Designing a minibinder against SufT

The target is SufT, a putative bacterial iron–sulfur cluster assembly protein, or possibly one domain of it. The site considered here spans several strands and loops and a helical region near its C-terminus.

Target sequence: MSDNNFIKLNRSCDGFLVPSGDKIILKKDTLVKITQSLGGDFTLYVNGNLVKISGKDGDAIGQKVEQTIQKEENFNENIIWETLKTCYDPEIPVNIVDLGLVYNLSTKKISDNNYYIEIKMTLTAPGCGMGPVIAQDVENKITNLSFVKDVLVELVWDPQWNQDMMTEEAKLKLGML

Starting binder, 65 residues: NLSPSERAKELFDRAMENDDVEALEEAKEIYYRMKSEGFSESDPEYKFIERLRSQIYSFLAYLNQ

Predicted starting complex, target first:
């Protein structure tokens, strides 16, 4: 059979099994296929499984690792929404905003250009092991905004997520229409 | 004789290994049939069915890049 787009890992790196969230170690020379390059991270097909790795480990799969520089920006709620659109669900690889996973965004001004952010979001499946991974990604990216003092990311289960909460564009992208 | 779940997994693996769009579409149809019949978190096959869902959607997104 064809070895279409399979590559060997250059070095060992950590990963998370999708969707369980179990941490694993991918060893050097493991054959992997890059299936996603979204939100700065990669998802790999490895030995019949999907494994998410951090973009910081992109060199292990022969990808260029680019340094992110924090931009000095004034508060703008649209910047928060655009940042959230860079966070992806590895189980349904669409950004969490277009999936309809973000139920509430709340901002509180602490001082000039210094805000507390609260985000209520859910997951596509209850009991998903990837929840902490996604929540941490959101927290990291929102906290990196220059006008954010702190962020609380709360996972909520009411209302339960369903496919109708996705945008039409996301549904078309996934072939659901 | 493979169960629907086992058949869908075989098709998904074939699709990923060979970029086989037809195998993926067949796996997707099996998944939707299982979903239409219903299942719950208490079903012993729940984790397998959800893993299959994740695999199908991941490959669909890969093909649409």
């Amino acid at each position: 059979m064809s070895d279409n787009n399979f590559i060997k890992l250059n070095r060992s790196c950590d990963g998370f099994l999708v969707p369980s969230g179990d941490k694993i170690i991918l060893k050097k020379d493991t054959l992997v296929k890059i299936t996603q390059s979204l939100g700065g991270d990669f998802t790999l097909y490895v030995n019949g499984n999907l494994v998410k790795i951090s973009g910081k480990d992109g060199d292990a799969i022969g990808q260029k690792v680019e340094q992110t520089i924090q931009k000095e920006e004034n508060f703008n709620e649209n910047i928060i929404w655009e940042t959230l659109k860079t966070c992806y669900d590895p189980e349904i690889p669409v950004n969490i905003v277009d999936l309809g996973l973000v139920y509430n965004l709340s901002t509180k001004k602490i001082s000039d250009n210094n805000y507390y952010i609260e985000i209520k979001m859910t997951l596509t499946a209850p009991g998903c092991g990837m929840g902490p991974v996604i929540a941490q990604d959101v927290e990291n990216k929102i906290t990196n905004l220059s006008f954010v003092k702190d962020v609380l990311v709360e996972l909520v289960w009411d209302p339960q997520w369903n496919q109708d909460m996705m945008t039409e564009e996301a549904k078309l992208k996934l072939g659901m229409l | 004789n493979l169960s629907p779940s086992e058949r869908a997994k075989e098709l998904f693996d074939r699709a990923m290994e060979n970029d086989d769009v037809e195998a993926l579409e067949e796996a997707k149809e099996i998944y939707y049939r299982m979903k239409s019949e219903g299942f719950s978190e208490s079903d012993p096959e729940y984790k397998f069915i959800e893993r299959l869902r994740s695999q199908i959607y991941s490959f669909l997104a890969y093909l649409n890049q």

All structures and binding effects described here are inferred by computation, not observed. Each step alters the working design, the best binder so far. Substituted residues belong to the binder, and the residues they touch belong to the target.

Step 1. Histidine goes in place of Gln55 in helix 3, whose contacts are unknown because the starting binder has no reliable pose. The predicted verdict is neutral. The pose remains uncertain, and glutamine stays.

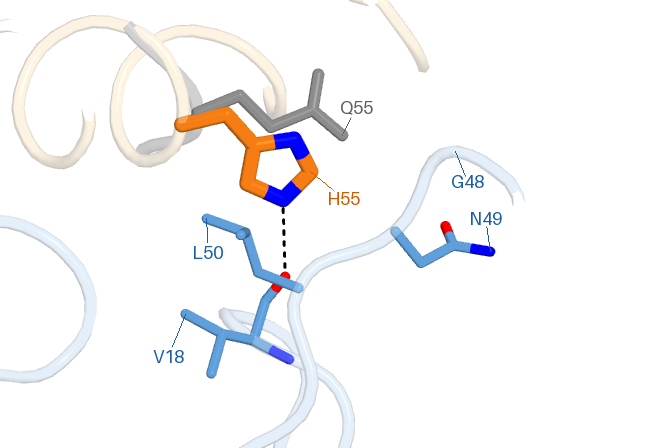
Histidine in place of Gln55 near target Val18, Asn49 and Leu50, with the old side chain gray, the new one orange and target residues blue. Dashes in these pictures mark polar contacts in a single prediction; the text follows the consensus of the predictions, so the two can differ.

Step 2. Leucine goes in place of Lys35 in helix 2, also without established contacts. Relative to the working design, this seems to leave predicted complex formation about the same. Leucine finds no lasting partner on the target and is not kept.

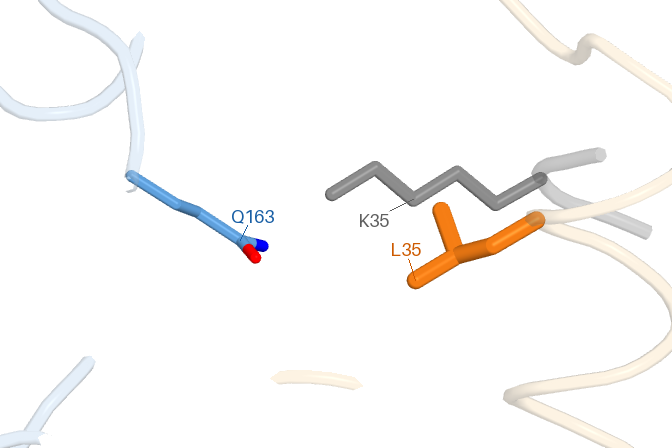
Leucine in place of Lys35, with target Gln163.

Step 3. Tyrosine goes in place of Asp13 in helix 1, whose partners are likewise undefined. Following this substitution, the complex shows impaired predicted binding. No dependable pose emerges to explain why, and aspartate stays.

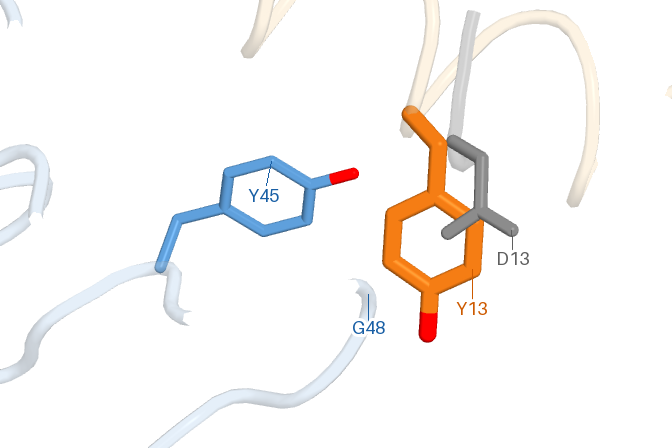
Tyrosine in place of Asp13, with target Tyr45 and Gly48.

Step 4. Asparagine goes in place of Ser58 in helix 3, which has no assignable contacts. In this variant, predicted recognition of the target is better. Asn58 rests against Leu50 and hydrogen-bonds to the backbone of Pro90, while its own backbone bonds to Gln36. The amide probably reaches farther than serine's hydroxyl, helping to fix the pose. This becomes the working design.

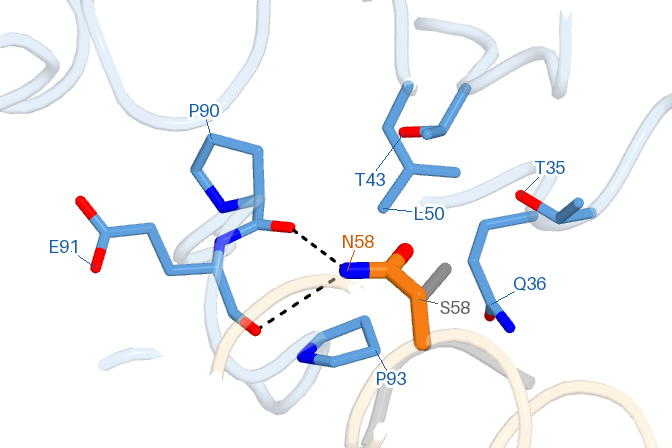
Asparagine in place of Ser58, with target Gln36, Leu50 and Pro90.

Step 5. Aspartate goes in place of Asn64, which grazes Lys173 from the end of helix 3. The computed verdict is a loss. Aspartate gets no more than the same glancing contact. Negative charge is often unfavorable at a helix's C-terminal end, which may be the cost. Asparagine stays.

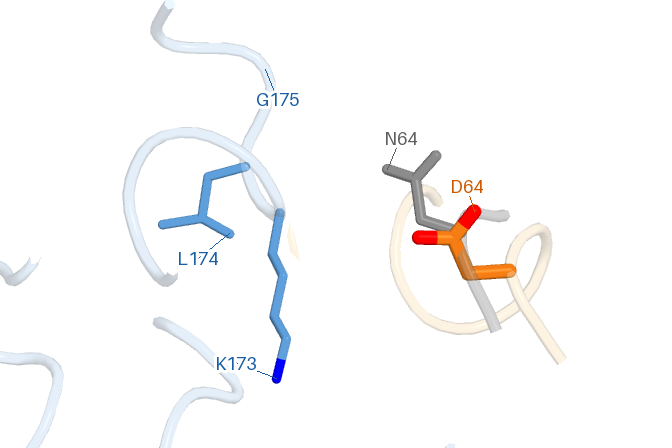
Aspartate in place of Asn64, with target Lys173 and Leu174.

Step 6. Methionine goes in place of Gln55, which now lies against Leu50. This is predicted to favor complex formation. The partner is unchanged, but a flexible nonpolar chain probably suits leucine better than a polar group does. Histidine brought no gain here, though it was tried before the pose settled. Met55 is kept.

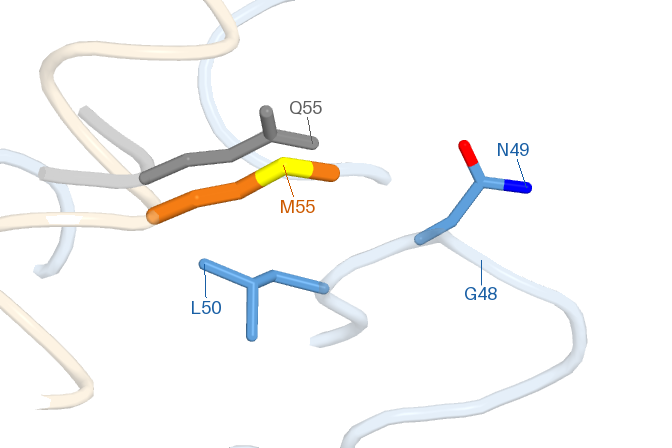
Methionine in place of Gln55, with target Asn49 and Leu50.

Step 7. Asparagine goes in place of Ala61, which contacts Pro93 from helix 3. The complex then shows weaker modelled binding. Asparagine still meets Pro93 and also touches and hydrogen-bonds to Gln36. That bond may not repay the cost of shedding water from the amide and losing a good helix former. Alanine stays.

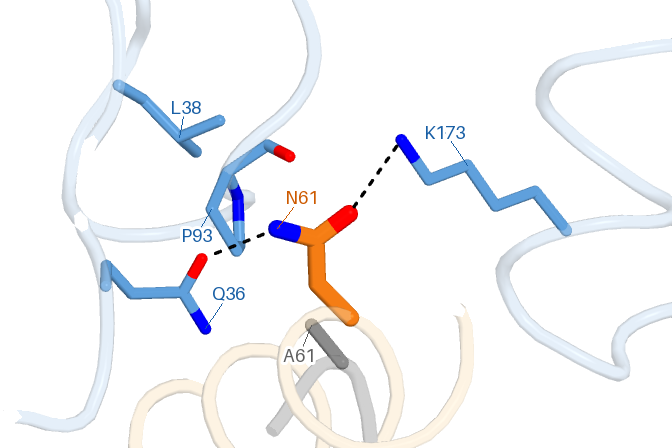
Asparagine in place of Ala61, with target Gln36 and Pro93.

Step 8. Glutamate goes in place of Phe12, which leans on Tyr45 from helix 1. Predicted recognition is poorer. Glutamate touches and hydrogen-bonds to Tyr45, but binder Asp13 loses its own bond to that tyrosine, and other contacts rearrange. A second acid beside Asp13 plausibly disturbs this patch. Phenylalanine stays.

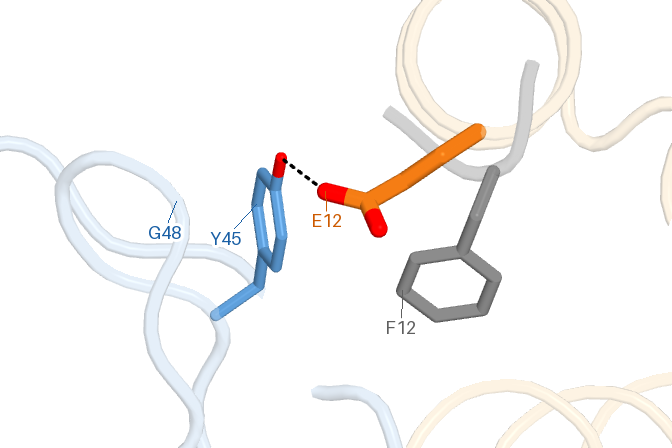
Glutamate in place of Phe12, with target Tyr45 and Gly48.

Step 9. Alanine goes in place of Ser54, which sits against Glu91 in the middle of helix 3. The predicted verdict is a gain. Alanine touches Pro19 as well as Glu91, and binder Glu17 comes to rest on Tyr45. A methyl group likely fits beside proline better than a hydroxyl, and may steady the helix. Ala54 is carried forward.

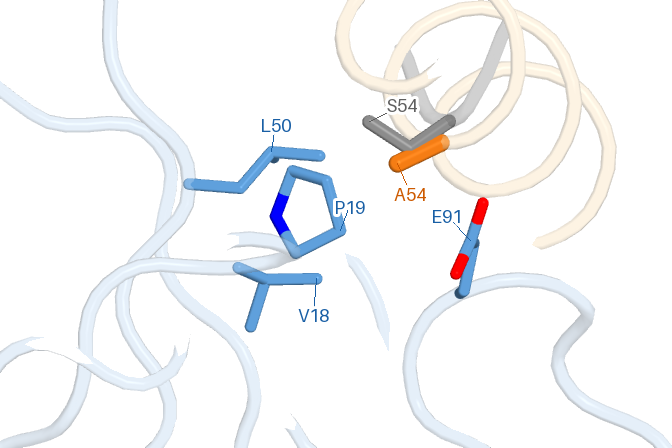
Alanine in place of Ser54, with target Pro19 and Glu91.

Step 10. Histidine goes in place of Glu50 in helix 3, which contacts Pro19 and lies close to the similarly charged Glu91. Modelled complex formation seems largely unaffected. Histidine keeps Pro19, hydrogen-bonds to Glu91 and reaches Ala125 and Cys128, while binder Met16 loses Thr35. These contacts do not explain why relieving the repulsion brings no clear benefit. The working design stands.

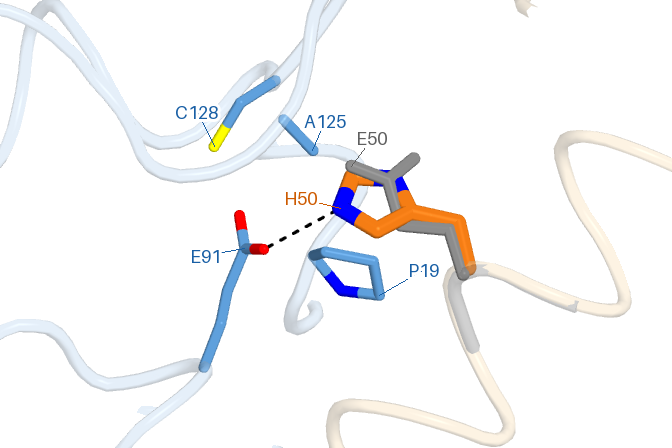
Histidine in place of Glu50, with target Pro19, Glu91, Ala125 and Cys128.

Step 11. Valine goes in place of Leu60 in helix 3, which only brushes Leu174. The complex shows essentially unchanged predicted binding. Valine makes fuller contact with Leu174, but binder Glu17 leaves Tyr45. Either nonpolar side chain seems acceptable here, and leucine stays.

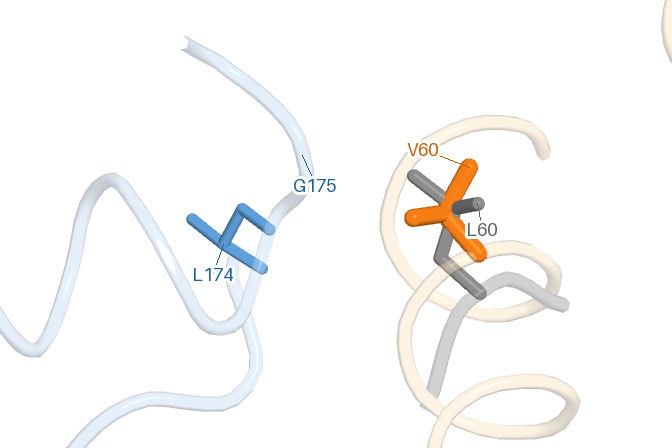
Valine in place of Leu60, with target Leu174 and Gly175.

Step 12. Phenylalanine goes in place of Met16 in helix 1, which lies across Lys33, Thr35 and Tyr45 and bonds to Lys33 through its backbone. Computed recognition is better. Phenylalanine keeps all these contacts, while binder Glu17 trades Asn4 and Tyr45 for Phe6. A less flexible nonpolar side chain may settle more readily on these strands. Phe16 is adopted.

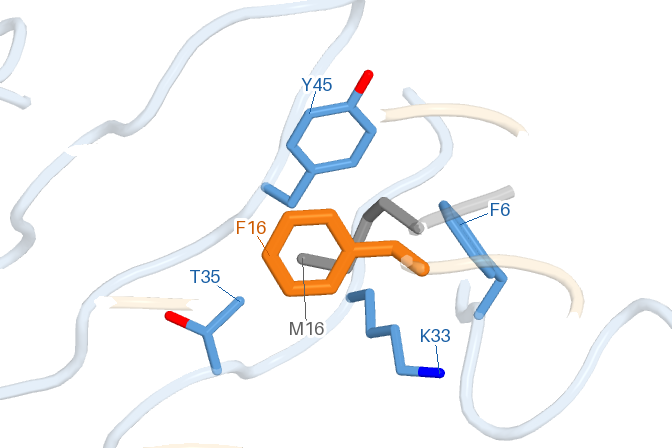
Phenylalanine in place of Met16, with target Lys33, Thr35 and Tyr45.

Step 13. Phenylalanine goes in place of Tyr57 in helix 3, which nestles among Ile92, Leu174, Met176 and Leu177 and hydrogen-bonds to Gln163. The predicted verdict is a large loss. The binder no longer has a reliable pose. Since only the hydroxyl is removed, its bond to Gln163 probably anchors the ring in this nonpolar patch. Tyrosine stays.

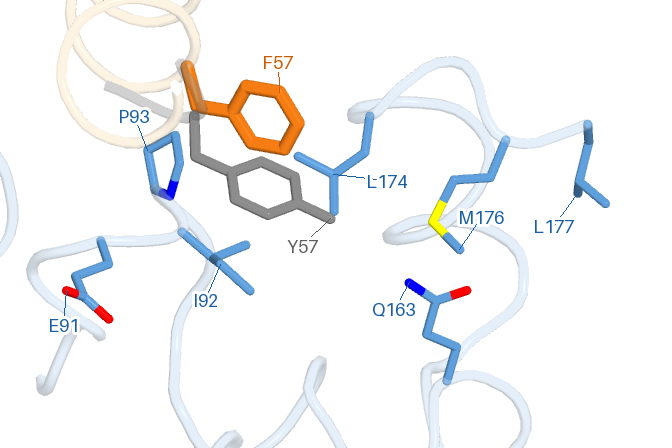
Phenylalanine in place of Tyr57, with target Ile92, Gln163, Leu174, Met176 and Leu177.

Step 14. Valine goes in place of Ile49 in helix 3, which has no persistent target contact. This is predicted to disfavor complex formation. Valine makes none either, yet the pose shifts: helix 1 gives up contacts with Tyr45 and Asn47 and gains others at the target's N-terminus. The smaller side chain may loosen the binder's own packing. Isoleucine stays.

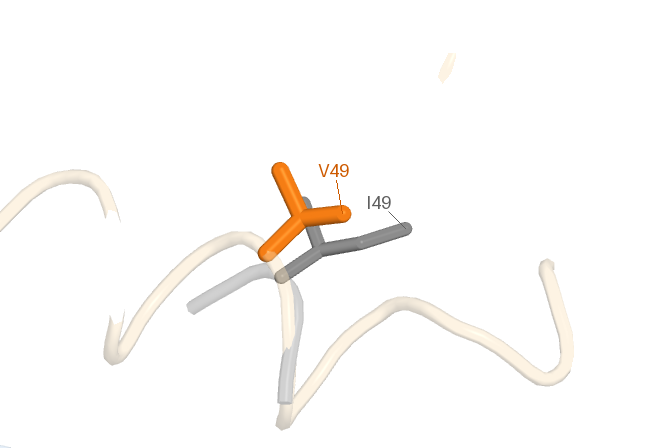
Valine in place of Ile49, with no target residue near enough to draw.

Step 15. Histidine goes in place of Asn58, which now touches Leu50 and Pro93 and hydrogen-bonds to the backbones of Pro90 and Glu91. The complex shows severely impaired predicted binding. Histidine bonds to Thr35 and reaches Thr43, but the bonds to the loop backbone vanish and the pose moves. The ring probably cannot fit as the compact amide does. Asparagine stays.

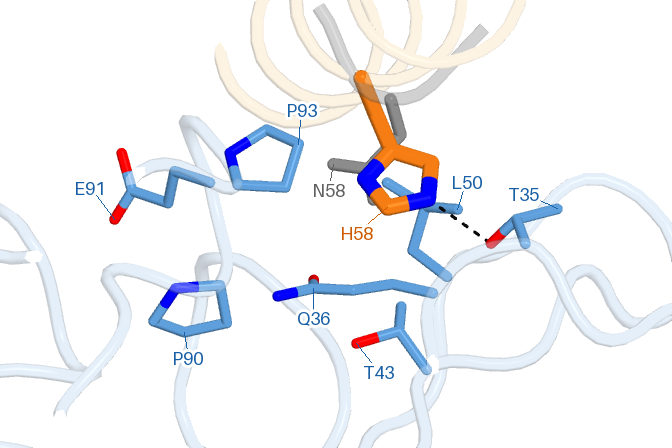
Histidine in place of Asn58, with target Thr35, Thr43, Pro90 and Glu91.

Step 16. Methionine goes in place of Phe12, which touches Tyr45, together with histidine in place of Glu50, which sits near the negative Glu91. Predicted recognition is better. Met12 has no stable target contact, and His50 meets Ala125 and Cys128. Binder Glu17 gains a hydrogen bond to Tyr45, and binder Tyr46 one to the backbone of Pro126. His50 alone was neutral in an earlier design and Met12 is untested alone, so neither can be credited separately. Both are kept.

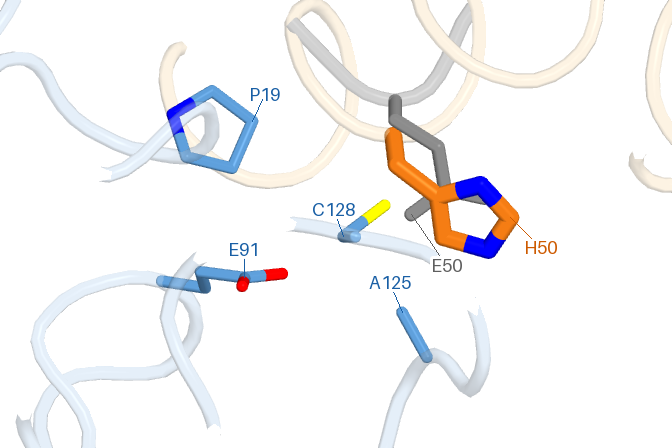
Histidine in place of Glu50, with target Glu91, Ala125 and Cys128.

Step 17. Leucine goes in place of Phe16, which now rests on Thr35 and Tyr45 and bonds to Lys33 through its backbone. The computed verdict is neutral. Leucine loses Thr35 but retains the others, suggesting that nonpolar bulk is enough without an aromatic ring. Phenylalanine stays.

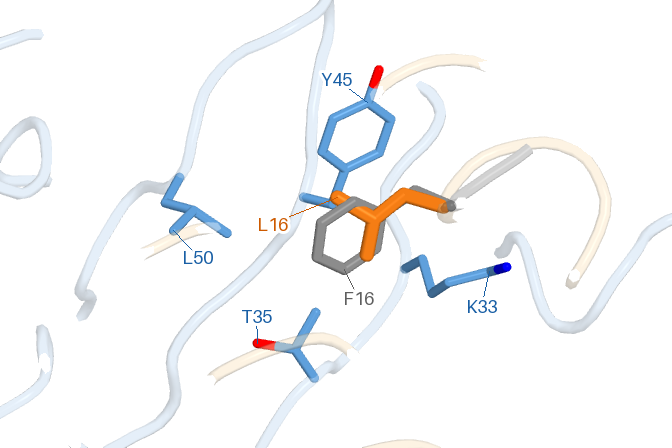
Leucine in place of Phe16, with target Lys33, Thr35 and Tyr45.

The best design is that of step 16, carrying Met12, Phe16, His50, Ala54, Met55 and Asn58. Its interface is confidently modelled, and its predicted binding is far better than the starting binder's.

Final sequence: NLSPSERAKELMDRAFENDDVEALEEAKEIYYRMKSEGFSESDPEYKFIHRLRAMIYNFLAYLNQ

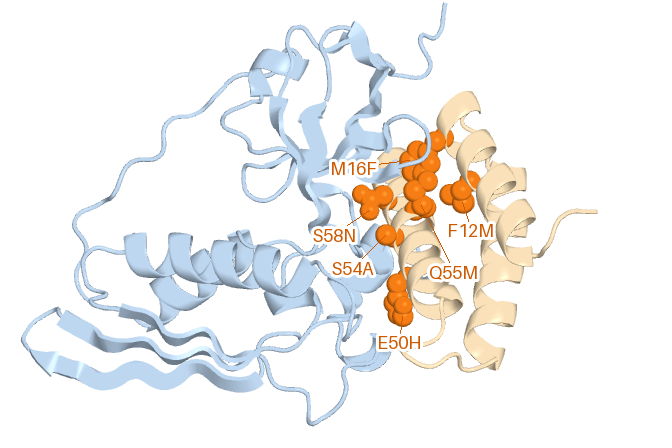
The final complex, with the target pale blue, the binder pale orange and side chains that differ from the start as orange spheres.

The predictions favor an interface centered on the binder's helix 3. Position 57 needs tyrosine, with its ring against target Ile92, Leu174 and Leu177 and its hydroxyl reaching Gln163. Position 58 prefers asparagine, whose compact amide bonds to the target's backbone at Pro90. Alanine suits positions 54 and 61, and methionine at 55 covers target Leu50 and Tyr45. Binder Arg53 forms a salt bridge with target Glu91, though it is never varied.

In helix 1, the predictions favor phenylalanine or leucine at 16, against target Tyr45, with binder Asp13 and Glu17 hydrogen-bonding to the same tyrosine. Met12 and His50 are supported only as a pair.

Above all, the predictions argue against removing the hydroxyl at binder position 57 or placing histidine at 58. They also disfavor acids at 12 and 64, tyrosine at 13, asparagine at 61 and shrinking Ile49, even though it lies off the interface.